Researcher: The target is a WGR domain-containing protein from Motiliproteus, possibly just one domain of it: MLYRWRKNQQYFVAHLSQDLFGDWILTRSWGDSEKERSQCRHEVMPSHADALKRLAELRRRQQRKGFIEVNPLCG

The starting binder is a nanobody: QVQLQESGGGLVQAGGSLRLSCKASGISVKKYMMTWYRQAPGKERELVALILPFGFTPTVDSVKGRFTISRDNVQNTVYLEMNNLKPEDTAVYYCNALSFKTDGDYWGQGTQVTVSS

Structure prediction before any mutation:
Amino acid sequence: MLYRWRKNQQYFVAHLSQDLFGDWILTRSWGDSEKERSQCRHEVMPSHADALKRLAELRRRQQRKGFIEVNPLCG
Amino acid sequence: QVQLQESGGGLVQAGGSLRLSCKASGISVKKYMMTWYRQAPGKERELVALILPFGFTPTVDSVKGRFTISRDNVQNTVYLEMNNLKPEDTAVYYCNALSFKTDGDYWGQGTQVTVSS
């Protein structure tokens, strides 16, 4: 599962995937497109259900912060 | 004037490999969210992989471990390495450059990838 947000020059990406051991990994990456640095954090989730809940909370938080979610079908 | 030009598509046997290229002009690929999309006949266009300005390169689950996106900032080109290709990977592949501002995005014309069984 992959979600992308933008606000002005700022971006935020959340990626949920399983690793080789079957653990659910939430990767968050954010930064500013005009600056030469970014942040990336990997978080091992206790379960798939906890990962989905965490993602839903993150999506609501980004919306409250005024980030616009990037739709894969937007041109 | 921004232009994106895809190349490298073609016909390949299942299990084979291809590398797609997206040559950009009028923008610096380093500063954009560069994305590969694909569209199979009768299906909606879907995201495949993206590369962020500073190196994060997530892929969708259906291509995880098989496709790798990369960028050459000197050649101003984005690549999609496709390995272990399957018939379901058959699609037109599009390069996209998303502005982080609200100016919209830029699309290439697409390159056909056909994977035979």

Where does it sit?

Modeller: Numbering each chain sequentially, its CDR2 covers target strand residues Leu2, Tyr11, Val13 and His15 and reaches the loop at Lys35 and Glu36. CDR3 meets the target's Tyr11, Ser33 and Val70, and the framework meets its Pro72 and Leu73. All structures and outcomes here are computed, with no experimental confirmation.

Researcher: With that design as the reference, is binding stronger or weaker with methionine in place of Phe100?

Modeller: Weaker, by prediction. This CDR3 ring rests against target Tyr11 and Ser33, and the variant has no reliable placement. A flexible chain may substitute poorly for a flat ring.

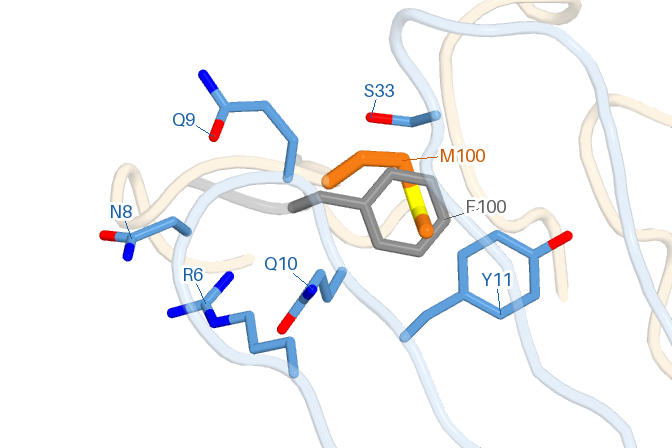
Methionine (orange) replaces Phe100 (gray), with target residues in blue, including Arg6, Tyr11 and Ser33. Only one of the repeated predictions is pictured each time, with dashes for its possible hydrogen bonds; the text counts only contacts that most of the models share.

Researcher: What would you anticipate from glutamate in place of Ser99?

Modeller: Essentially no predicted change. Either CDR3 residue only grazes target Arg6. Binder Phe100 gains a backbone hydrogen bond to that arginine, without evident benefit.

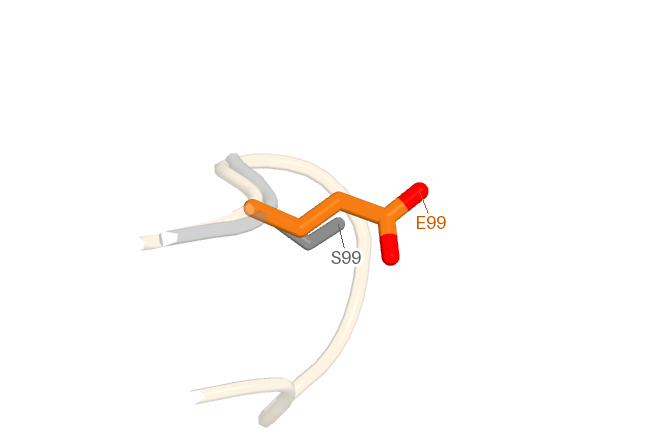
Glutamate replaces Ser99, with no target residue close enough to draw.

Researcher: Could histidine in place of Phe100 boost binding?

Modeller: No, predicted binding falls. The packing against target Tyr11 and Ser33 gives way to an uncertain arrangement, suggesting that a smaller, more polar ring is insufficient.

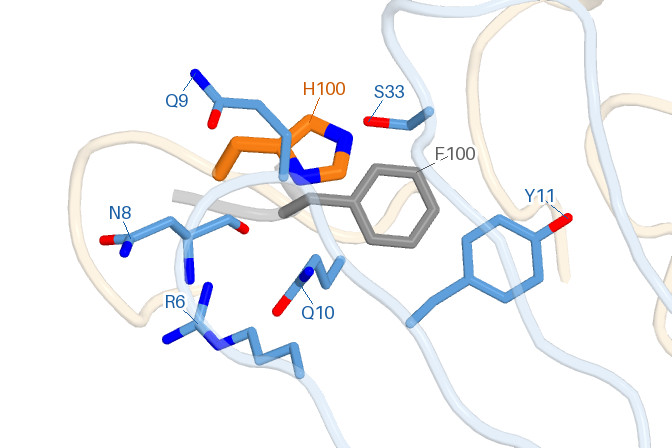
Histidine replaces Phe100 near target Arg6, Tyr11 and Ser33.

Researcher: Is glutamate in place of Leu52 worth synthesizing for tighter binding?

Modeller: No, it is expected to bind worse. This CDR2 leucine lies against target Tyr11 and Val13, and the variant cannot be placed with confidence. Burying a charge on that hydrophobic patch is probably costly.

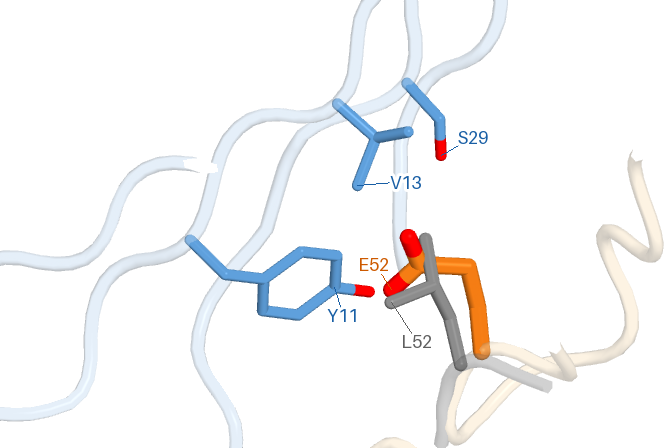
Glutamate replaces Leu52 near target Tyr11, Val13 and Ser29.

Researcher: Does asparagine in place of Ser99 improve affinity?

Modeller: No, computed affinity is steady. Like serine, it hardly reaches target Arg6, and a new hydrogen bond from binder Tyr37 to target Asn71 makes little difference. Serine stays.

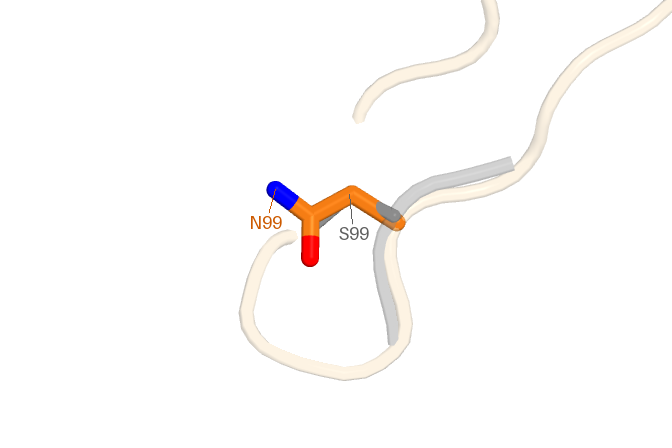
Asparagine replaces Ser99, with no target residue near enough to show.

Researcher: With alanine in place of Leu50, should we expect improvement?

Modeller: No, expect a decline. This CDR2 leucine touches target Leu2, and with alanine the docking becomes uncertain. A methyl group probably leaves that surface poorly covered.

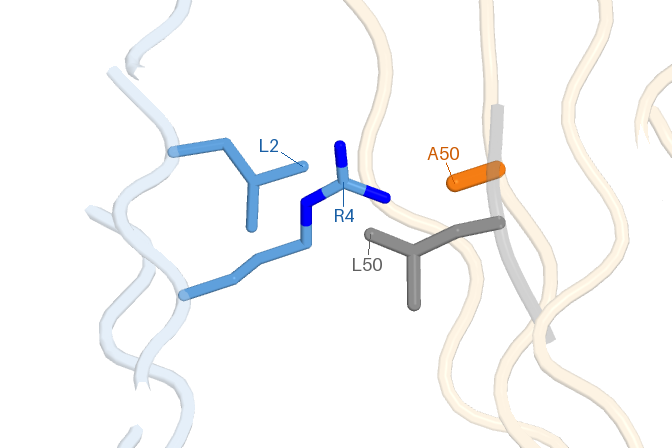
Alanine replaces Leu50 near target Leu2 and Arg4.

Researcher: Stronger or weaker with histidine in place of Phe54?

Modeller: Much stronger in the prediction, and this becomes the reference. In CDR2, phenylalanine leans on target Lys35 and Glu36. Histidine instead hydrogen-bonds to target Tyr11 and Ser29 and also contacts Trp30 and Ser38. Its ring nitrogens offer polar interactions that phenylalanine cannot, which may explain the gain. Binder Lys101 also gains a hydrogen bond with target Asn8, backbone to backbone.

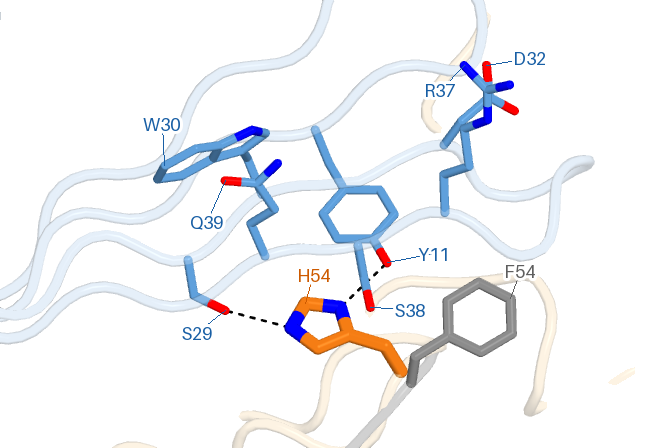
Histidine replaces Phe54 near target Tyr11, Ser29, Trp30 and Ser38.

Researcher: What outcome would you anticipate for phenylalanine in place of Leu50?

Modeller: A predicted improvement, so it joins His54 in the reference. Leucine contacts target Leu2 and Arg4, while phenylalanine spans Leu2 and His15, perhaps covering the strands better. The binder also shifts: its Lys30 forms a salt bridge with target Glu36, and its Phe56 and Asp61 reach target Cys40 and Ser17, respectively. His54 gives up its hydrogen bonds to target Tyr11 and Ser29.

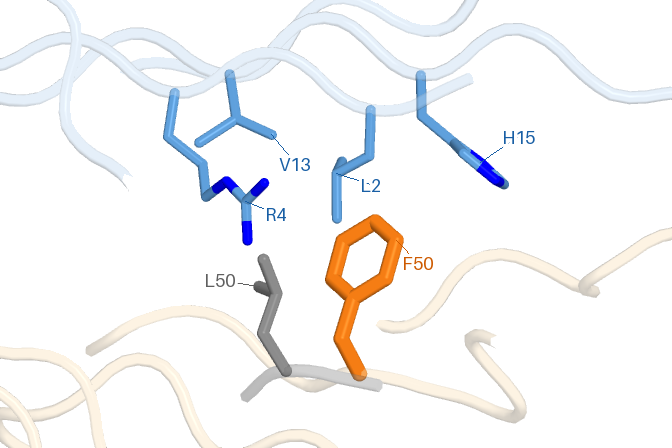
Phenylalanine replaces Leu50 near target Leu2, Arg4, Val13 and His15.

Researcher: Could isoleucine in place of Leu98 strengthen binding?

Modeller: No, modelled binding weakens. This CDR3 leucine only brushes target Arg4 and Val70 through Pro72, whereas isoleucine settles against Val70 and Pro72. Although hydrogen bonds appear elsewhere, binder Phe100 loses contact with target Arg4 and Val70, and the Lys30 bridge goes. Branching nearer the backbone may disturb the loop's fit.

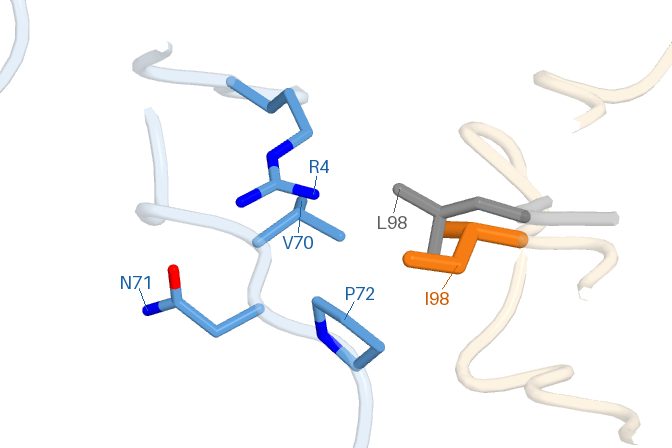
Isoleucine replaces Leu98 near target Arg4, Val70, Asn71 and Pro72.

Researcher: Is a variant with methionine in place of Leu52 worth making?

Modeller: No, it is predicted to bind far worse. Methionine keeps target Tyr11 and Val13 and adds Ser29, but binder Lys31 and Pro53 lose their packing against target Glu34 and Ser33, respectively, and the Lys30 bridge breaks. The longer chain may displace its neighbours.

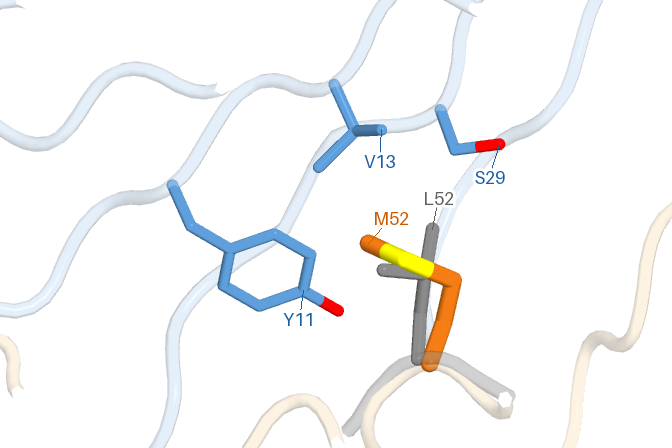
Methionine replaces Leu52 near target Tyr11, Val13 and Ser29.

Researcher: Tell me whether histidine in place of Lys101 improves affinity.

Modeller: No, computed affinity drops sharply. This CDR3 lysine lies along target Gln9 and Glu34 and makes a backbone hydrogen bond to Arg6. Histidine keeps Gln9 and bonds to target Ser33, but loses the other two. A long, positive side chain plausibly suits the acidic Glu34 better.

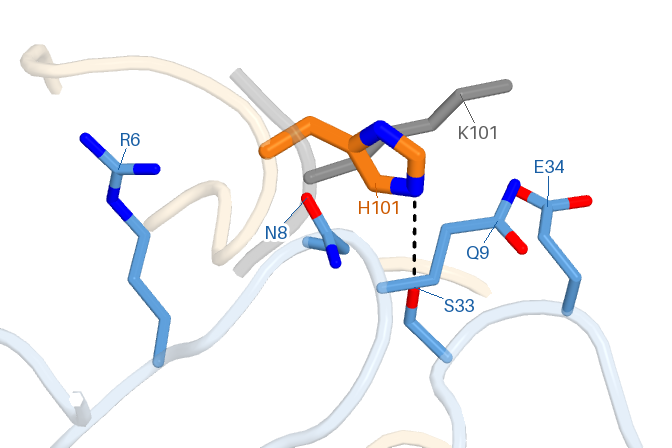
Histidine replaces Lys101 near target Arg6, Gln9, Ser33 and Glu34.

Researcher: If we put phenylalanine back in place of His54, should the binder improve?

Modeller: No, a decline is expected. In the reference, histidine hydrogen-bonds to the backbone of target Ser33 and Lys35. Phenylalanine lies along that loop from Ser33 to Glu36 without those bonds, which supports a polar role for this position.

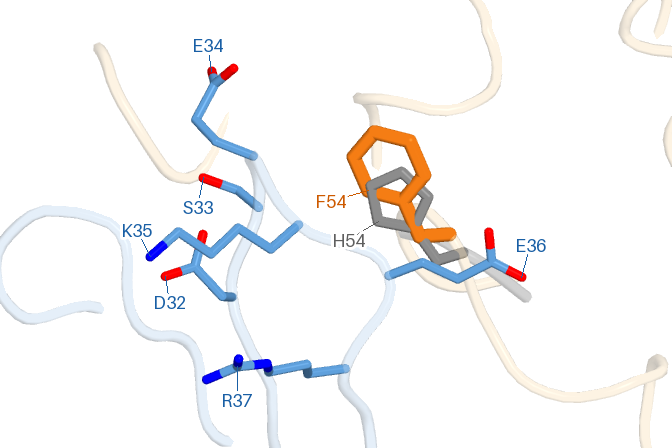
Phenylalanine replaces His54 beside target Ser33, Glu34, Lys35 and Glu36.

Researcher: Which word fits binding with aspartate in place of Leu98, stronger or weaker?

Modeller: Weaker, and by a large predicted margin. Leucine's light contacts give way to a complex with no dependable arrangement. A charge may be unwelcome beside the target's nonpolar Val70 and Pro72, or leucine may help shape CDR3.

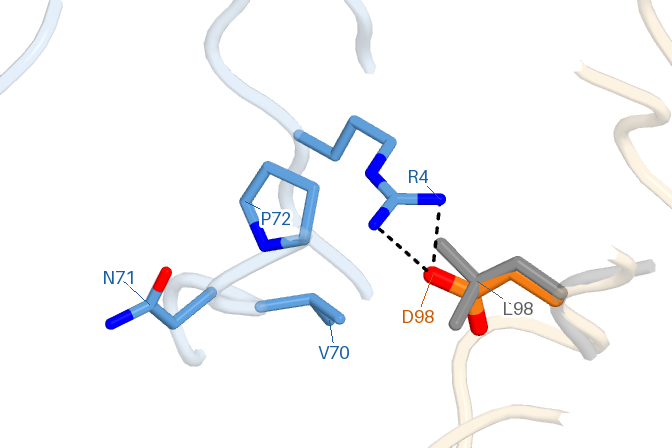
Aspartate replaces Leu98 near target Arg4, Val70, Asn71 and Pro72.

Researcher: What would you expect from isoleucine in place of Pro53?

Modeller: A large predicted decline. This CDR2 proline nestles against target Tyr11 and Ser33, with a backbone hydrogen bond to Tyr11. Isoleucine retains only Ser33, and binder Lys30 and Lys31 lose their salt bridges, despite new contacts elsewhere. Proline's rigidity probably holds the loop in shape.

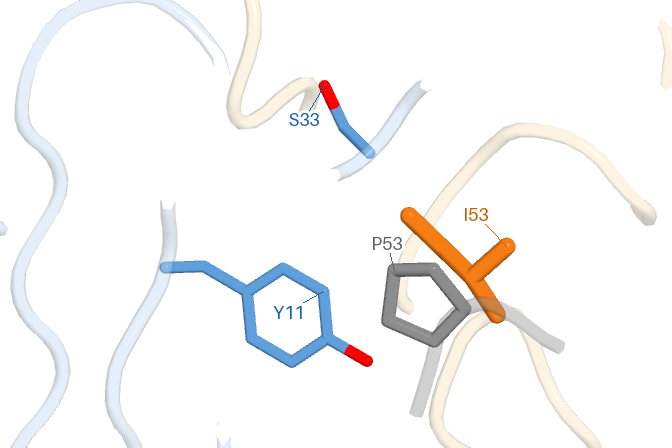
Isoleucine replaces Pro53 near target Tyr11 and Ser33.

Researcher: Could methionine in place of Phe100 boost binding in the current reference?

Modeller: No, predicted binding falls steeply. The ring now touches target Arg4, Arg6, Tyr11, Val13 and Val70, and the mutation again leaves the placement unresolved. Methionine presumably cannot cover so broad a surface.

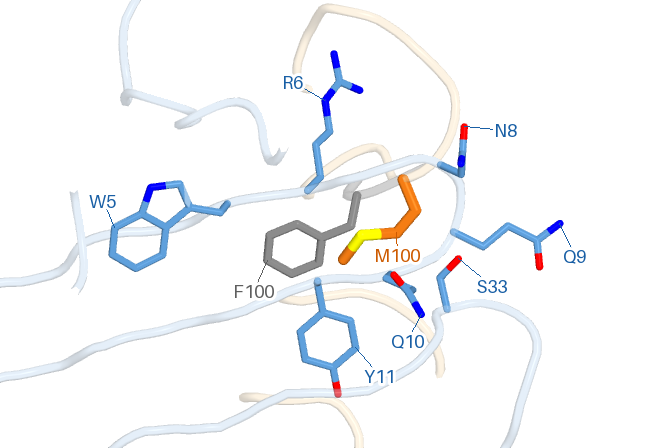
Methionine replaces Phe100 near target Trp5, Arg6, Tyr11 and Ser33.

Researcher: For tighter binding, is tyrosine in place of His54 worth synthesizing?

Modeller: No, it is modelled as binding far worse. Tyrosine contacts target Glu34, Lys35 and Glu36 but lacks histidine's bonds to the loop backbone. Its hydroxyl may sit too far out to replace them.

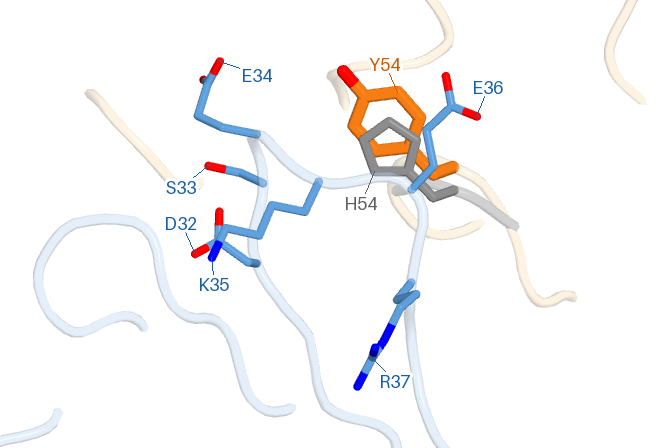
Tyrosine replaces His54 beside target Ser33, Glu34, Lys35 and Glu36.

Researcher: Does asparagine in place of Asp105 improve affinity?

Modeller: Yes, predicted affinity improves, and the mutation is kept. This CDR3 aspartate touches target Pro72 and Leu73 and hydrogen-bonds to the Leu73 backbone. Asparagine bonds to the Pro72 backbone instead, while framework Tyr37 gains contact with both residues and framework Arg45 with Leu73. A neutral amide that can donate a hydrogen bond may suit this nonpolar patch. The Lys30 bridge disappears here too, so its loss alone is unlikely to explain the earlier declines.

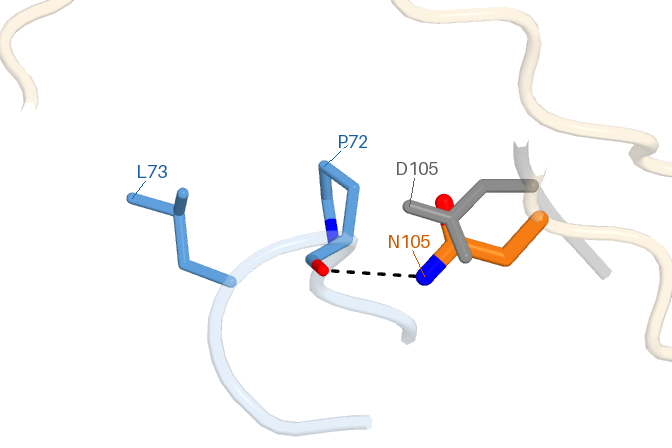
Asparagine replaces Asp105 near target Pro72 and Leu73.

Researcher: Which design is best overall?

Modeller: The one carrying Phe50, His54 and Asn105, predicted to be far better than the start, with a confidently modelled interface: QVQLQESGGGLVQAGGSLRLSCKASGISVKKYMMTWYRQAPGKERELVAFILPHGFTPTVDSVKGRFTISRDNVQNTVYLEMNNLKPEDTAVYYCNALSFKTDGNYWGQGTQVTVSS

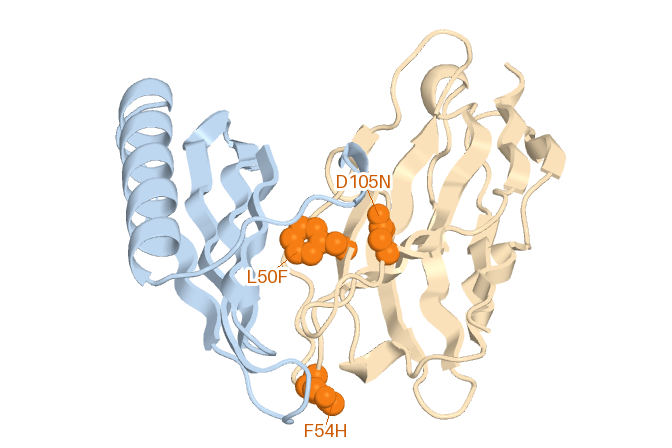
The final complex shows the target in pale blue and the binder in pale orange, with Phe50, His54 and Asn105 as orange spheres.

Researcher: What does this target want from a binder?

Modeller: The predictions favor closely fitted hydrophobic side chains over its strands: binder Phe50 on target Leu2 and His15, Leu52 on Tyr11 and Val13, a rigid Pro53 on Tyr11, and Phe100 spanning Arg4, Arg6, Tyr11, Val13 and Val70. Around these, they favor polar partners: binder His54 and Asn105 bonding to the target backbone at Ser33 and Pro72, and Lys31 and Lys101 beside target Glu34.

In the binder, they disfavor acidic residues at 52 and 98, alanine at 50, larger rings at 54, isoleucine at 53, methionine at 100 and histidine at 100 or 101. Even conservative replacements for Leu52 and Leu98 fare worse, while position 99 tolerates both mutations without gain.